The target is a LysR substrate-binding domain-containing protein from Pseudoalteromonas. Its site mixes helix, strand and loop, and sets greasy side chains among acidic and basic ones, so a binder must cover nonpolar surface without stranding charges away from water. The binder is a nanobody (VHH). Every structure and every verdict on binding here comes from computation, not experiment.

Target sequence: MKSPISHAVLSSDHFCVLMKKDHSLKNQLNIDNYLTAKHVAVSNRPTGTVIEDIALLQLSLNREVAIRCQTYFSAKEVIKNSPFLLTLPSMVASQLLDETLIARPVPTTMPTIYQHLYWHQNTDKDDALIWLRSQVESIFKR

Starting nanobody: QVQLQESGGGLVQAGGSLRLSCAASGSSIENLQAGWYRQAPGKQREFVAISDLGITAYAGSVKGRFTISRDNAKNTVYLQMNSLEPEDTAVYYCNVDYGDSEYWGQGTQVTVSA

Predicted complex (target, then binder):
Amino acid sequence: MKSPISHAVLSSDHFCVLMKKDHSLKNQLNIDNYLTAKHVAVSNRPTGTVIEDIALLQLSLNREVAIRCQTYFSAKEVIKNSPFLLTLPSMVASQLLDETLIARPVPTTMPTIYQHLYWHQNTDKDDALIWLRSQVESIFKR
Amino acid sequence: QVQLQESGGGLVQAGGSLRLSCAASGSSIENLQAGWYRQAPGKQREFVAISDLGITAYAGSVKGRFTISRDNAKNTVYLQMNSLEPEDTAVYYCNVDYGDSEYWGQGTQVTVSA
């Protein structure tokens, strides 16, 4: 088996929980109250299980998804004005976080999120594409 | 109890740089949400930057120019301000969210001349 595709890992990320700044759980979030809270899920698909819920199912755990949003911006507005929790990648959280929100660790195991850059191996030594790949890498490795 | 002291403000020409420091005493701020805010004369205090759980976030007007960072050994939060514009002129405050309260410094003046 071989692949003509070259790759590099651009970044890794982890899940976190966003909630409103004054959320009652901000200083006492644990697995039990996480699972009994109501949650927002974000997906641009009308059906299907999001990655964080797949991870919970693998541990025989379940949470109540009370609201399903198509964008993270909509989810942000929901959690600012409710006791709902949002589990999301920390890279996305950096685009949503502001003075109205607070971030906490997910109180259970979640998968690591990896982003990759792929290119065809016949361009490994093309100077223009080497330069382009280095520009993309510098954006992610800051 | 946490007490915060800002420093590093001053007068700088447009395009210049400053680094603000926020030294904390009383308690460690390593695991706390810490942030920078600013207030221009006659305006409401506005969000500038936050550091929380290793995540950094910025107001749109400063993104790409300002960087929040920490030195946990010195119990200090920094704001590196590059490519300063006259619109960045304000008193800059740091804050920390500790327990059920927010703690604020006294502020440090930043003035950017055209």

Numbering runs sequentially along each chain and follows no antibody scheme. Each mutant is built on, and compared with, the working design, the best one so far.

## Mutant 1: position 100

For binding to the target, D to P at position 100 is predicted to be harmful. In CDR3, D100 only grazes target K26 and N27, and proline makes no lasting contact. Elsewhere, binder Y37 and I50 lose target E99, and binder I55 loses target S90. Proline's constrained backbone may shift how the nanobody sits. The starting sequence remains the working design.

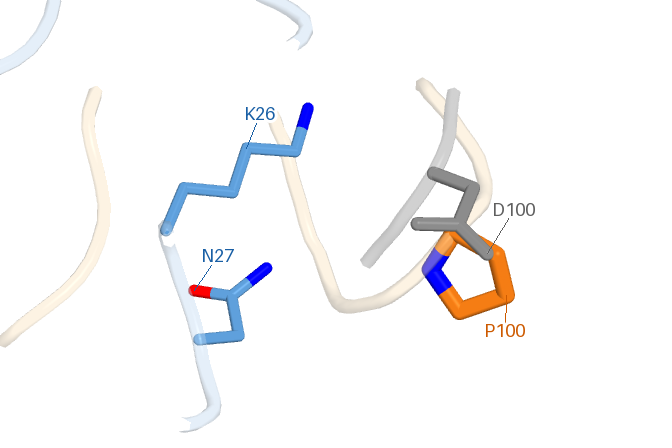
D to P at position 100 near target K26 and N27, with the old side chain gray, the new one orange and target residues blue. These views use one predicted model apiece and draw its polar contacts as dashes; the text follows the consensus of the predictions, so the two can differ.

## Mutant 2: positions 52 and 57

D to N at position 52 with A to V at position 57 produces much weaker predicted binding. In CDR2, D52 rests on target A103 and hydrogen-bonds to its backbone, while A57 lies against target L97. The mutant cannot be placed reliably, so lost charge and added bulk cannot be told apart as causes. Both changes are dropped.

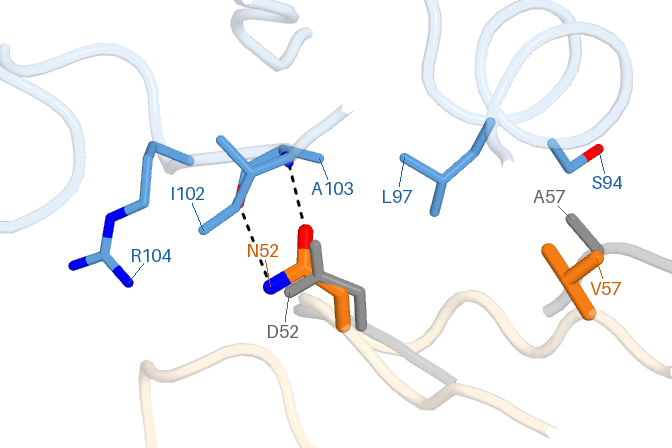
D to N at position 52 and A to V at position 57, with target S94, L97, A103 and R104.

## Mutant 3: position 57

A to M at position 57 likely makes a far poorer binder than the working design. Methionine could in principle suit the greasy target L97, which alanine touches, yet no credible complex emerges. There is probably too little room for a long side chain, and alanine stays.

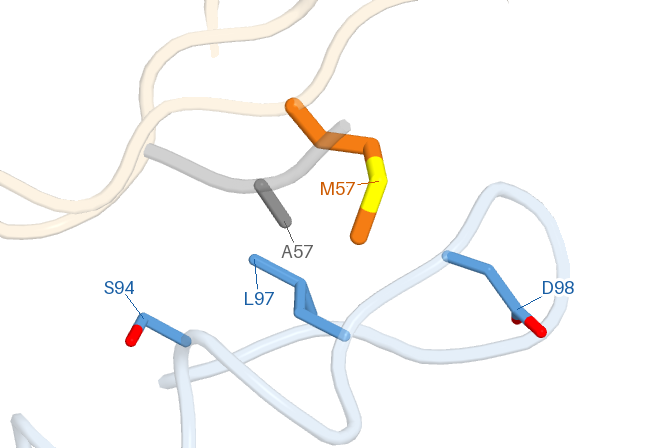
A to M at position 57, with target S94, L97 and D98.

## Mutant 4: positions 53 and 100

L to Y at position 53 with D to F at position 100 is predicted to be very harmful. CDR2's L53 lies across target A103, R104 and P105, whereas binder D100 is peripheral. The mutant's placement is uncertain, and either aromatic ring could be responsible. Neither is kept.

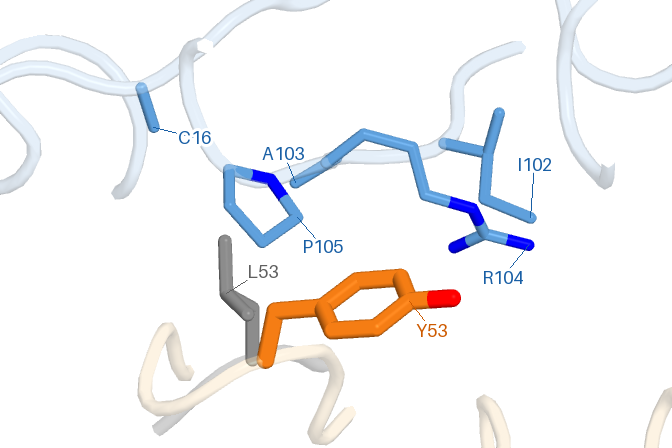
L to Y at position 53, laid onto the earlier design's pose, with target C16, A103, R104 and P105.

## Mutant 5: positions 56 and 102

T to P at position 56 with E to Q at position 102 yields tighter predicted binding. Like threonine, proline at this CDR2 position brushes target S94. In CDR3, glutamine gives up the salt bridge from E102 to target K21, and binder I50 also loses target E99. These contacts do not explain the gain. Proline may stiffen CDR2 usefully, but neither change is isolated. Both enter the working design.

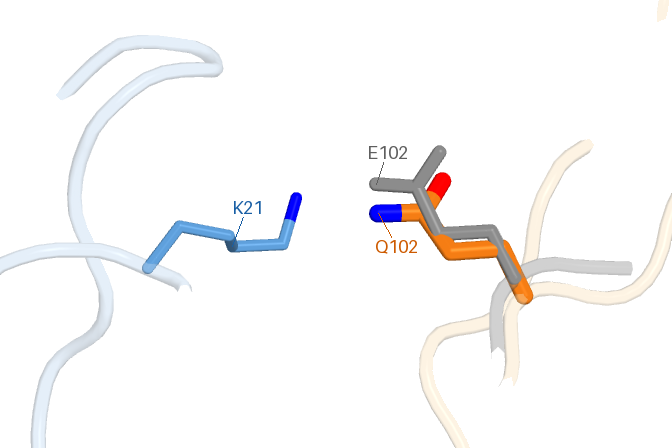
E to Q at position 102, with target K21.

## Mutant 6: position 57

A to G at position 57 likely improves on the working design as a binder. Alanine presses on target L97, whereas glycine only skims L97 and S94, and binder I55 now reaches target C16. In CDR3, D97 loses its packing on target K21 and its salt bridge to target K26, and G99 loses its backbone hydrogen bond to target N27. Removing the methyl group may let CDR2 settle closer, consistent with methionine's result. Glycine is carried forward.

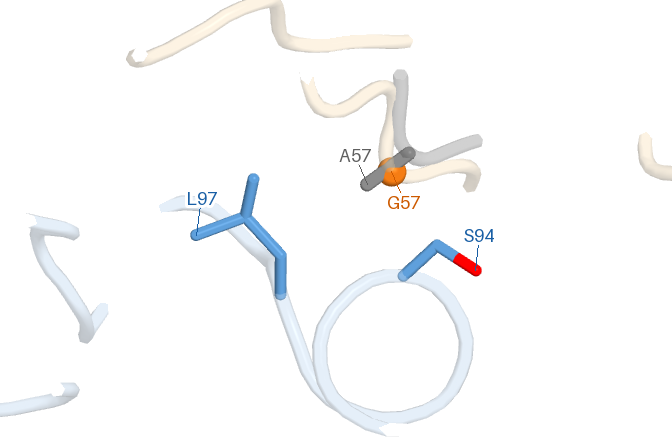
A to G at position 57, with target S94 and L97.

## Mutant 7: position 53

For binding, L to D at position 53 is predicted to be detrimental. Aspartate still lies against target A103, R104 and P105, and binder P56 gains a backbone hydrogen bond to target S94. No salt bridge to R104 appears, however, so the mutant probably trades nonpolar packing for a poorly compensated charge. Leucine stays.

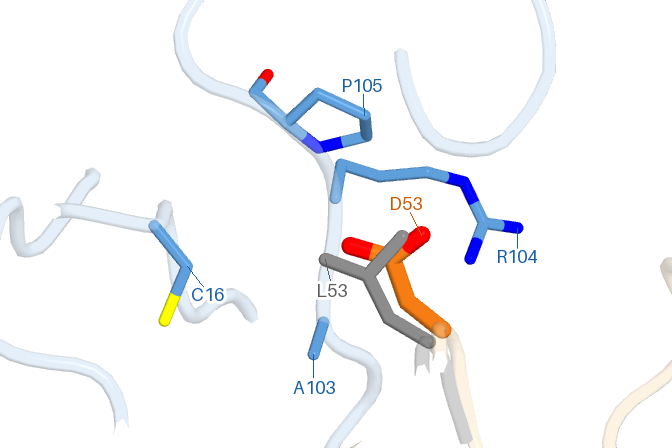
L to D at position 53, with target C16, A103, R104 and P105.

## Mutant 8: position 58

Y to H at position 58 leaves predicted binding essentially unaltered. Either ring at this CDR2 position makes only marginal contact with target L97, so there seems little to gain or lose. The change is not adopted.

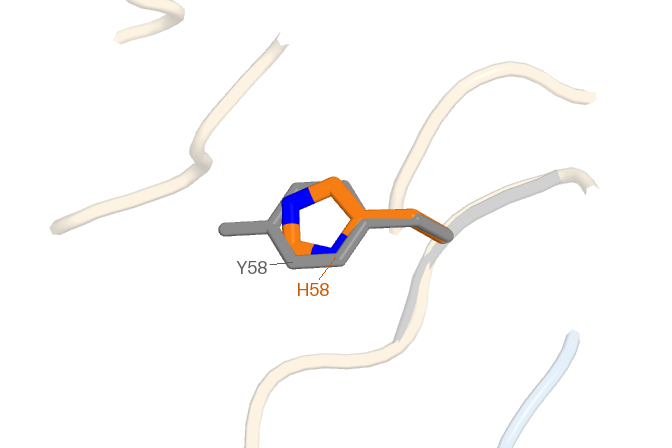
Y to H at position 58, with no target residue close enough to draw.

## Mutant 9: position 98

Y to K at position 98 gives a binder likely on par with the working design. Neither side chain at this CDR3 position holds a contact with the target, which probably explains why even a new charge is tolerated. Tyrosine stays.

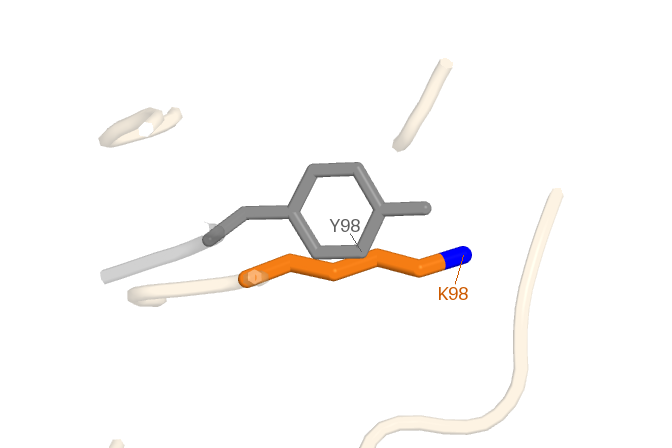
Y to K at position 98, with no target residue close enough to draw.

## Mutant 10: positions 58 and 101

Y to H at position 58 with S to D at position 101 is predicted to be inconsequential. Histidine again just grazes target L97, and CDR3 position 101 has no persistent target contact before or after. The working design stands.

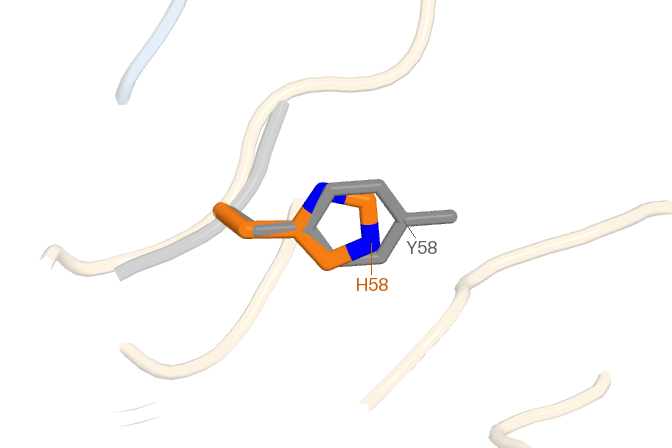
Y to H at position 58, with no target residue within drawing range.

## Mutant 11: position 101

S to D at position 101 alone produces about the same predicted binding. Like serine, aspartate finds no stable partner on the target. The previous pair thus appears to combine neutral changes, rather than effects that cancel. Serine stays.

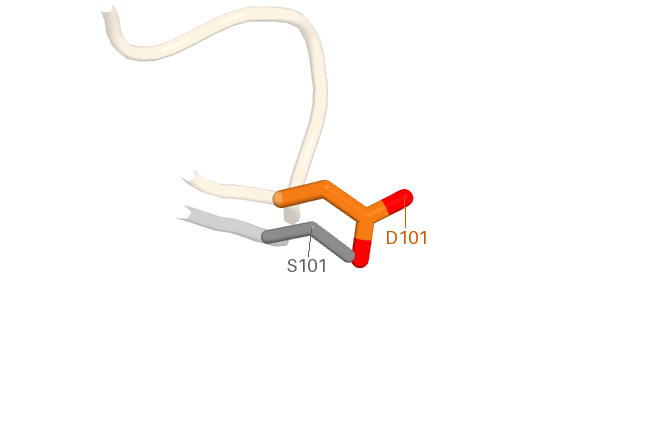
S to D at position 101, with no target residue close enough to draw.

## Mutant 12: positions 50 and 55

I to R at position 50 with I to T at position 55 likely makes a far poorer binder. In CDR2, I50 contacts target L97 and D98, while I55 covers target C16, S90, A93, S94 and L97. The mutant has no dependable binding orientation. Polar replacements plausibly undo the nonpolar cover around L97, though their separate effects are unknown. Both isoleucines stay.

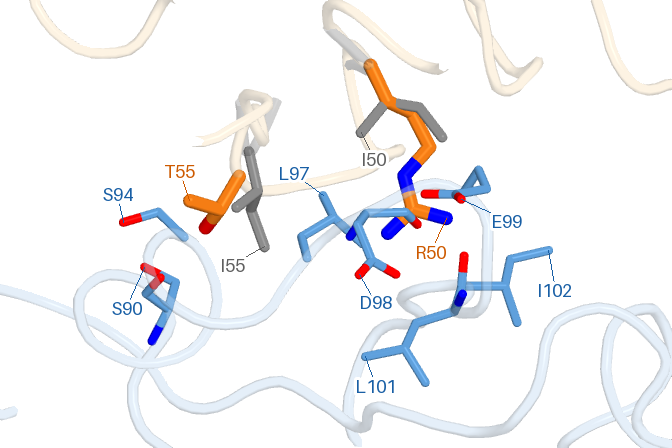
I to T at position 55 and I to R at position 50, laid onto the earlier design's pose, with target S90, S94, L97 and D98.

## Mutant 13: positions 50 and 57

I to K at position 50 with G to W at position 57 is predicted to damage binding severely. Lysine puts a charge where isoleucine meets target L97 and D98, and tryptophan adds great bulk where glycine skims target S94 and L97. No trustworthy complex results. Crowding would fit the other results at position 57, but lysine may contribute too. Both are discarded.

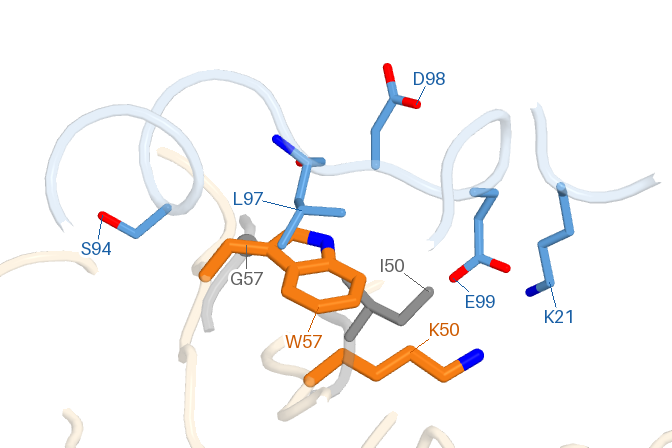
G to W at position 57 and I to K at position 50, with target S94, L97, D98 and E99.

## Mutant 14: position 53

L to F at position 53 results in weaker predicted binding. Phenylalanine keeps target A103, R104 and P105 and adds C16, while binder P56 gains a backbone hydrogen bond to target S94. The added contacts do not explain the loss. Since aspartate also does worse, this patch may prefer leucine's shape as well as its nonpolar character. Leucine stays.

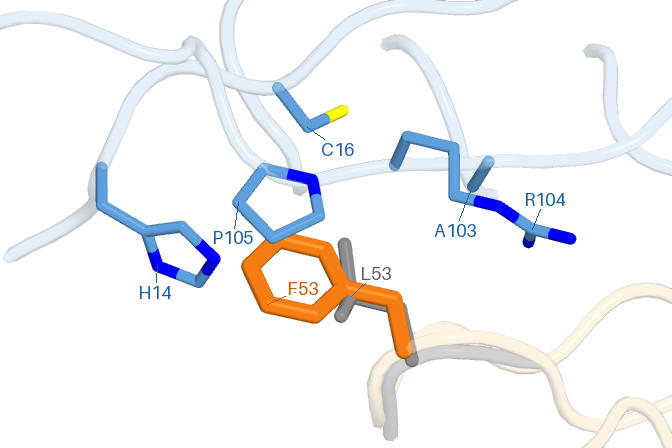
L to F at position 53, with target C16, A103, R104 and P105.

## Mutant 15: position 52

D to N at position 52, now alone, likely gives a far poorer binder. In the working design, D52 forms a salt bridge with target R104. Asparagine keeps the packing and backbone hydrogen bond at target A103 but loses that bridge, and binder Q33 loses its hydrogen bonds to target K21 and the L101 backbone. Because the side chains are so similar in size, the charge seems to be what matters. Aspartate stays.

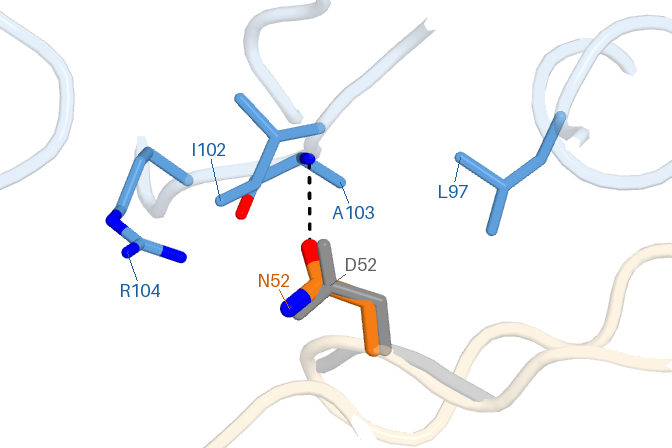
D to N at position 52, with target I102, A103 and R104.

## Mutant 16: positions 33 and 56

Q to G at position 33 with P to S at position 56 is predicted to be harmful. In CDR1, glycine cannot replace glutamine's hydrogen bonds to target K21 and the L101 backbone. Binder P56, which by now sits against target S94, becomes a serine that only brushes S94 and L97. Either loss could matter, and neither change is kept.

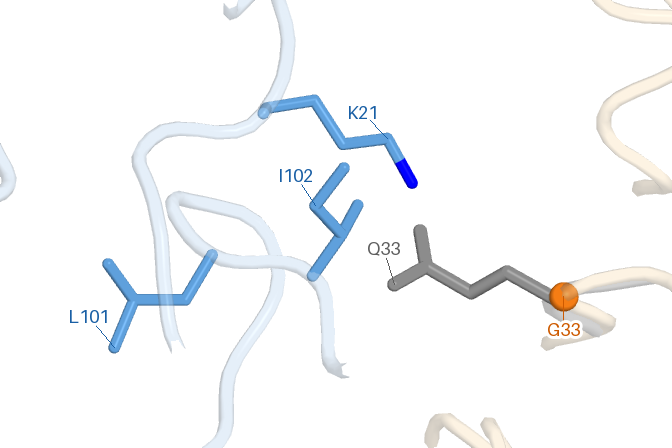
Q to G at position 33, with target K21, L101 and I102.

## Mutant 17: positions 50 and 56

I to S at position 50 with P to I at position 56 produces much weaker predicted binding. Serine offers less surface to target L97 and D98, and isoleucine removes proline's backbone constraint beside target S94. The mutant cannot be positioned with confidence, so the cause is unresolved. Both changes are dropped.

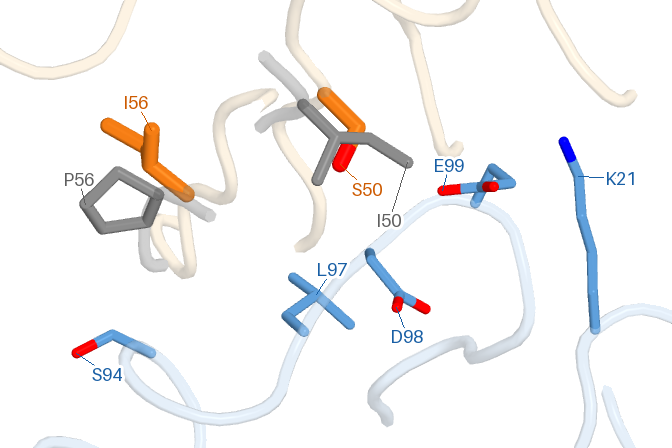
I to S at position 50 and P to I at position 56, with target S94, L97, D98 and E99.

## The final design

The best design is mutant 6, carrying T to P at position 56, A to G at position 57 and E to Q at position 102. It is predicted to bind far better than the start, with a moderately confident interface.

Final nanobody: QVQLQESGGGLVQAGGSLRLSCAASGSSIENLQAGWYRQAPGKQREFVAISDLGIPGYAGSVKGRFTISRDNAKNTVYLQMNSLEPEDTAVYYCNVDYGDSQYWGQGTQVTVSA

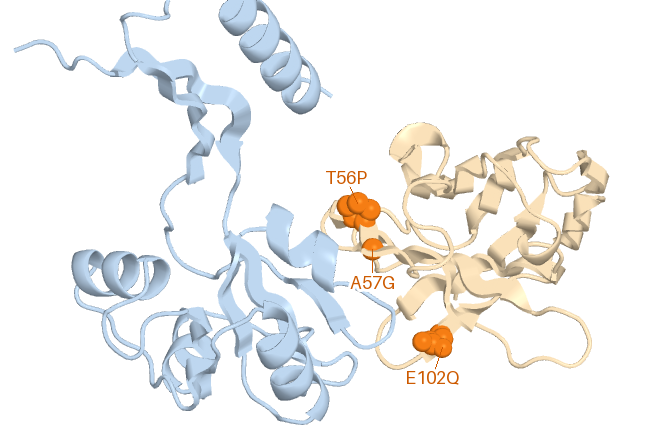
The final complex, with the target pale blue, the binder pale orange and side chains that differ from the start as orange spheres.

## What the target wants

The predictions favor an interface led by CDR2. Position 52 needs an acid facing target R104, and position 53 does best with leucine across target A103, R104 and P105. Position 57, beside target L97, favors glycine. Isoleucines at 50 and 55 cover that same leucine and proline at 56 rests on target S94, although these positions are tested only in pairs.

Around this core, binder Q33 hydrogen-bonds to target K21 and the L101 backbone, binder D97 forms a salt bridge with K21, and framework F47 lies on target D98 and E99. Binder positions 58, 98 and 101 tolerate the changes tried.

The predictions disfavor neutralizing position 52, adding bulk at 57, aspartate or phenylalanine at 53, proline at 100 and, less certainly, polar side chains at 50 and 55. Extra contacts alone do not signal better predicted binding here.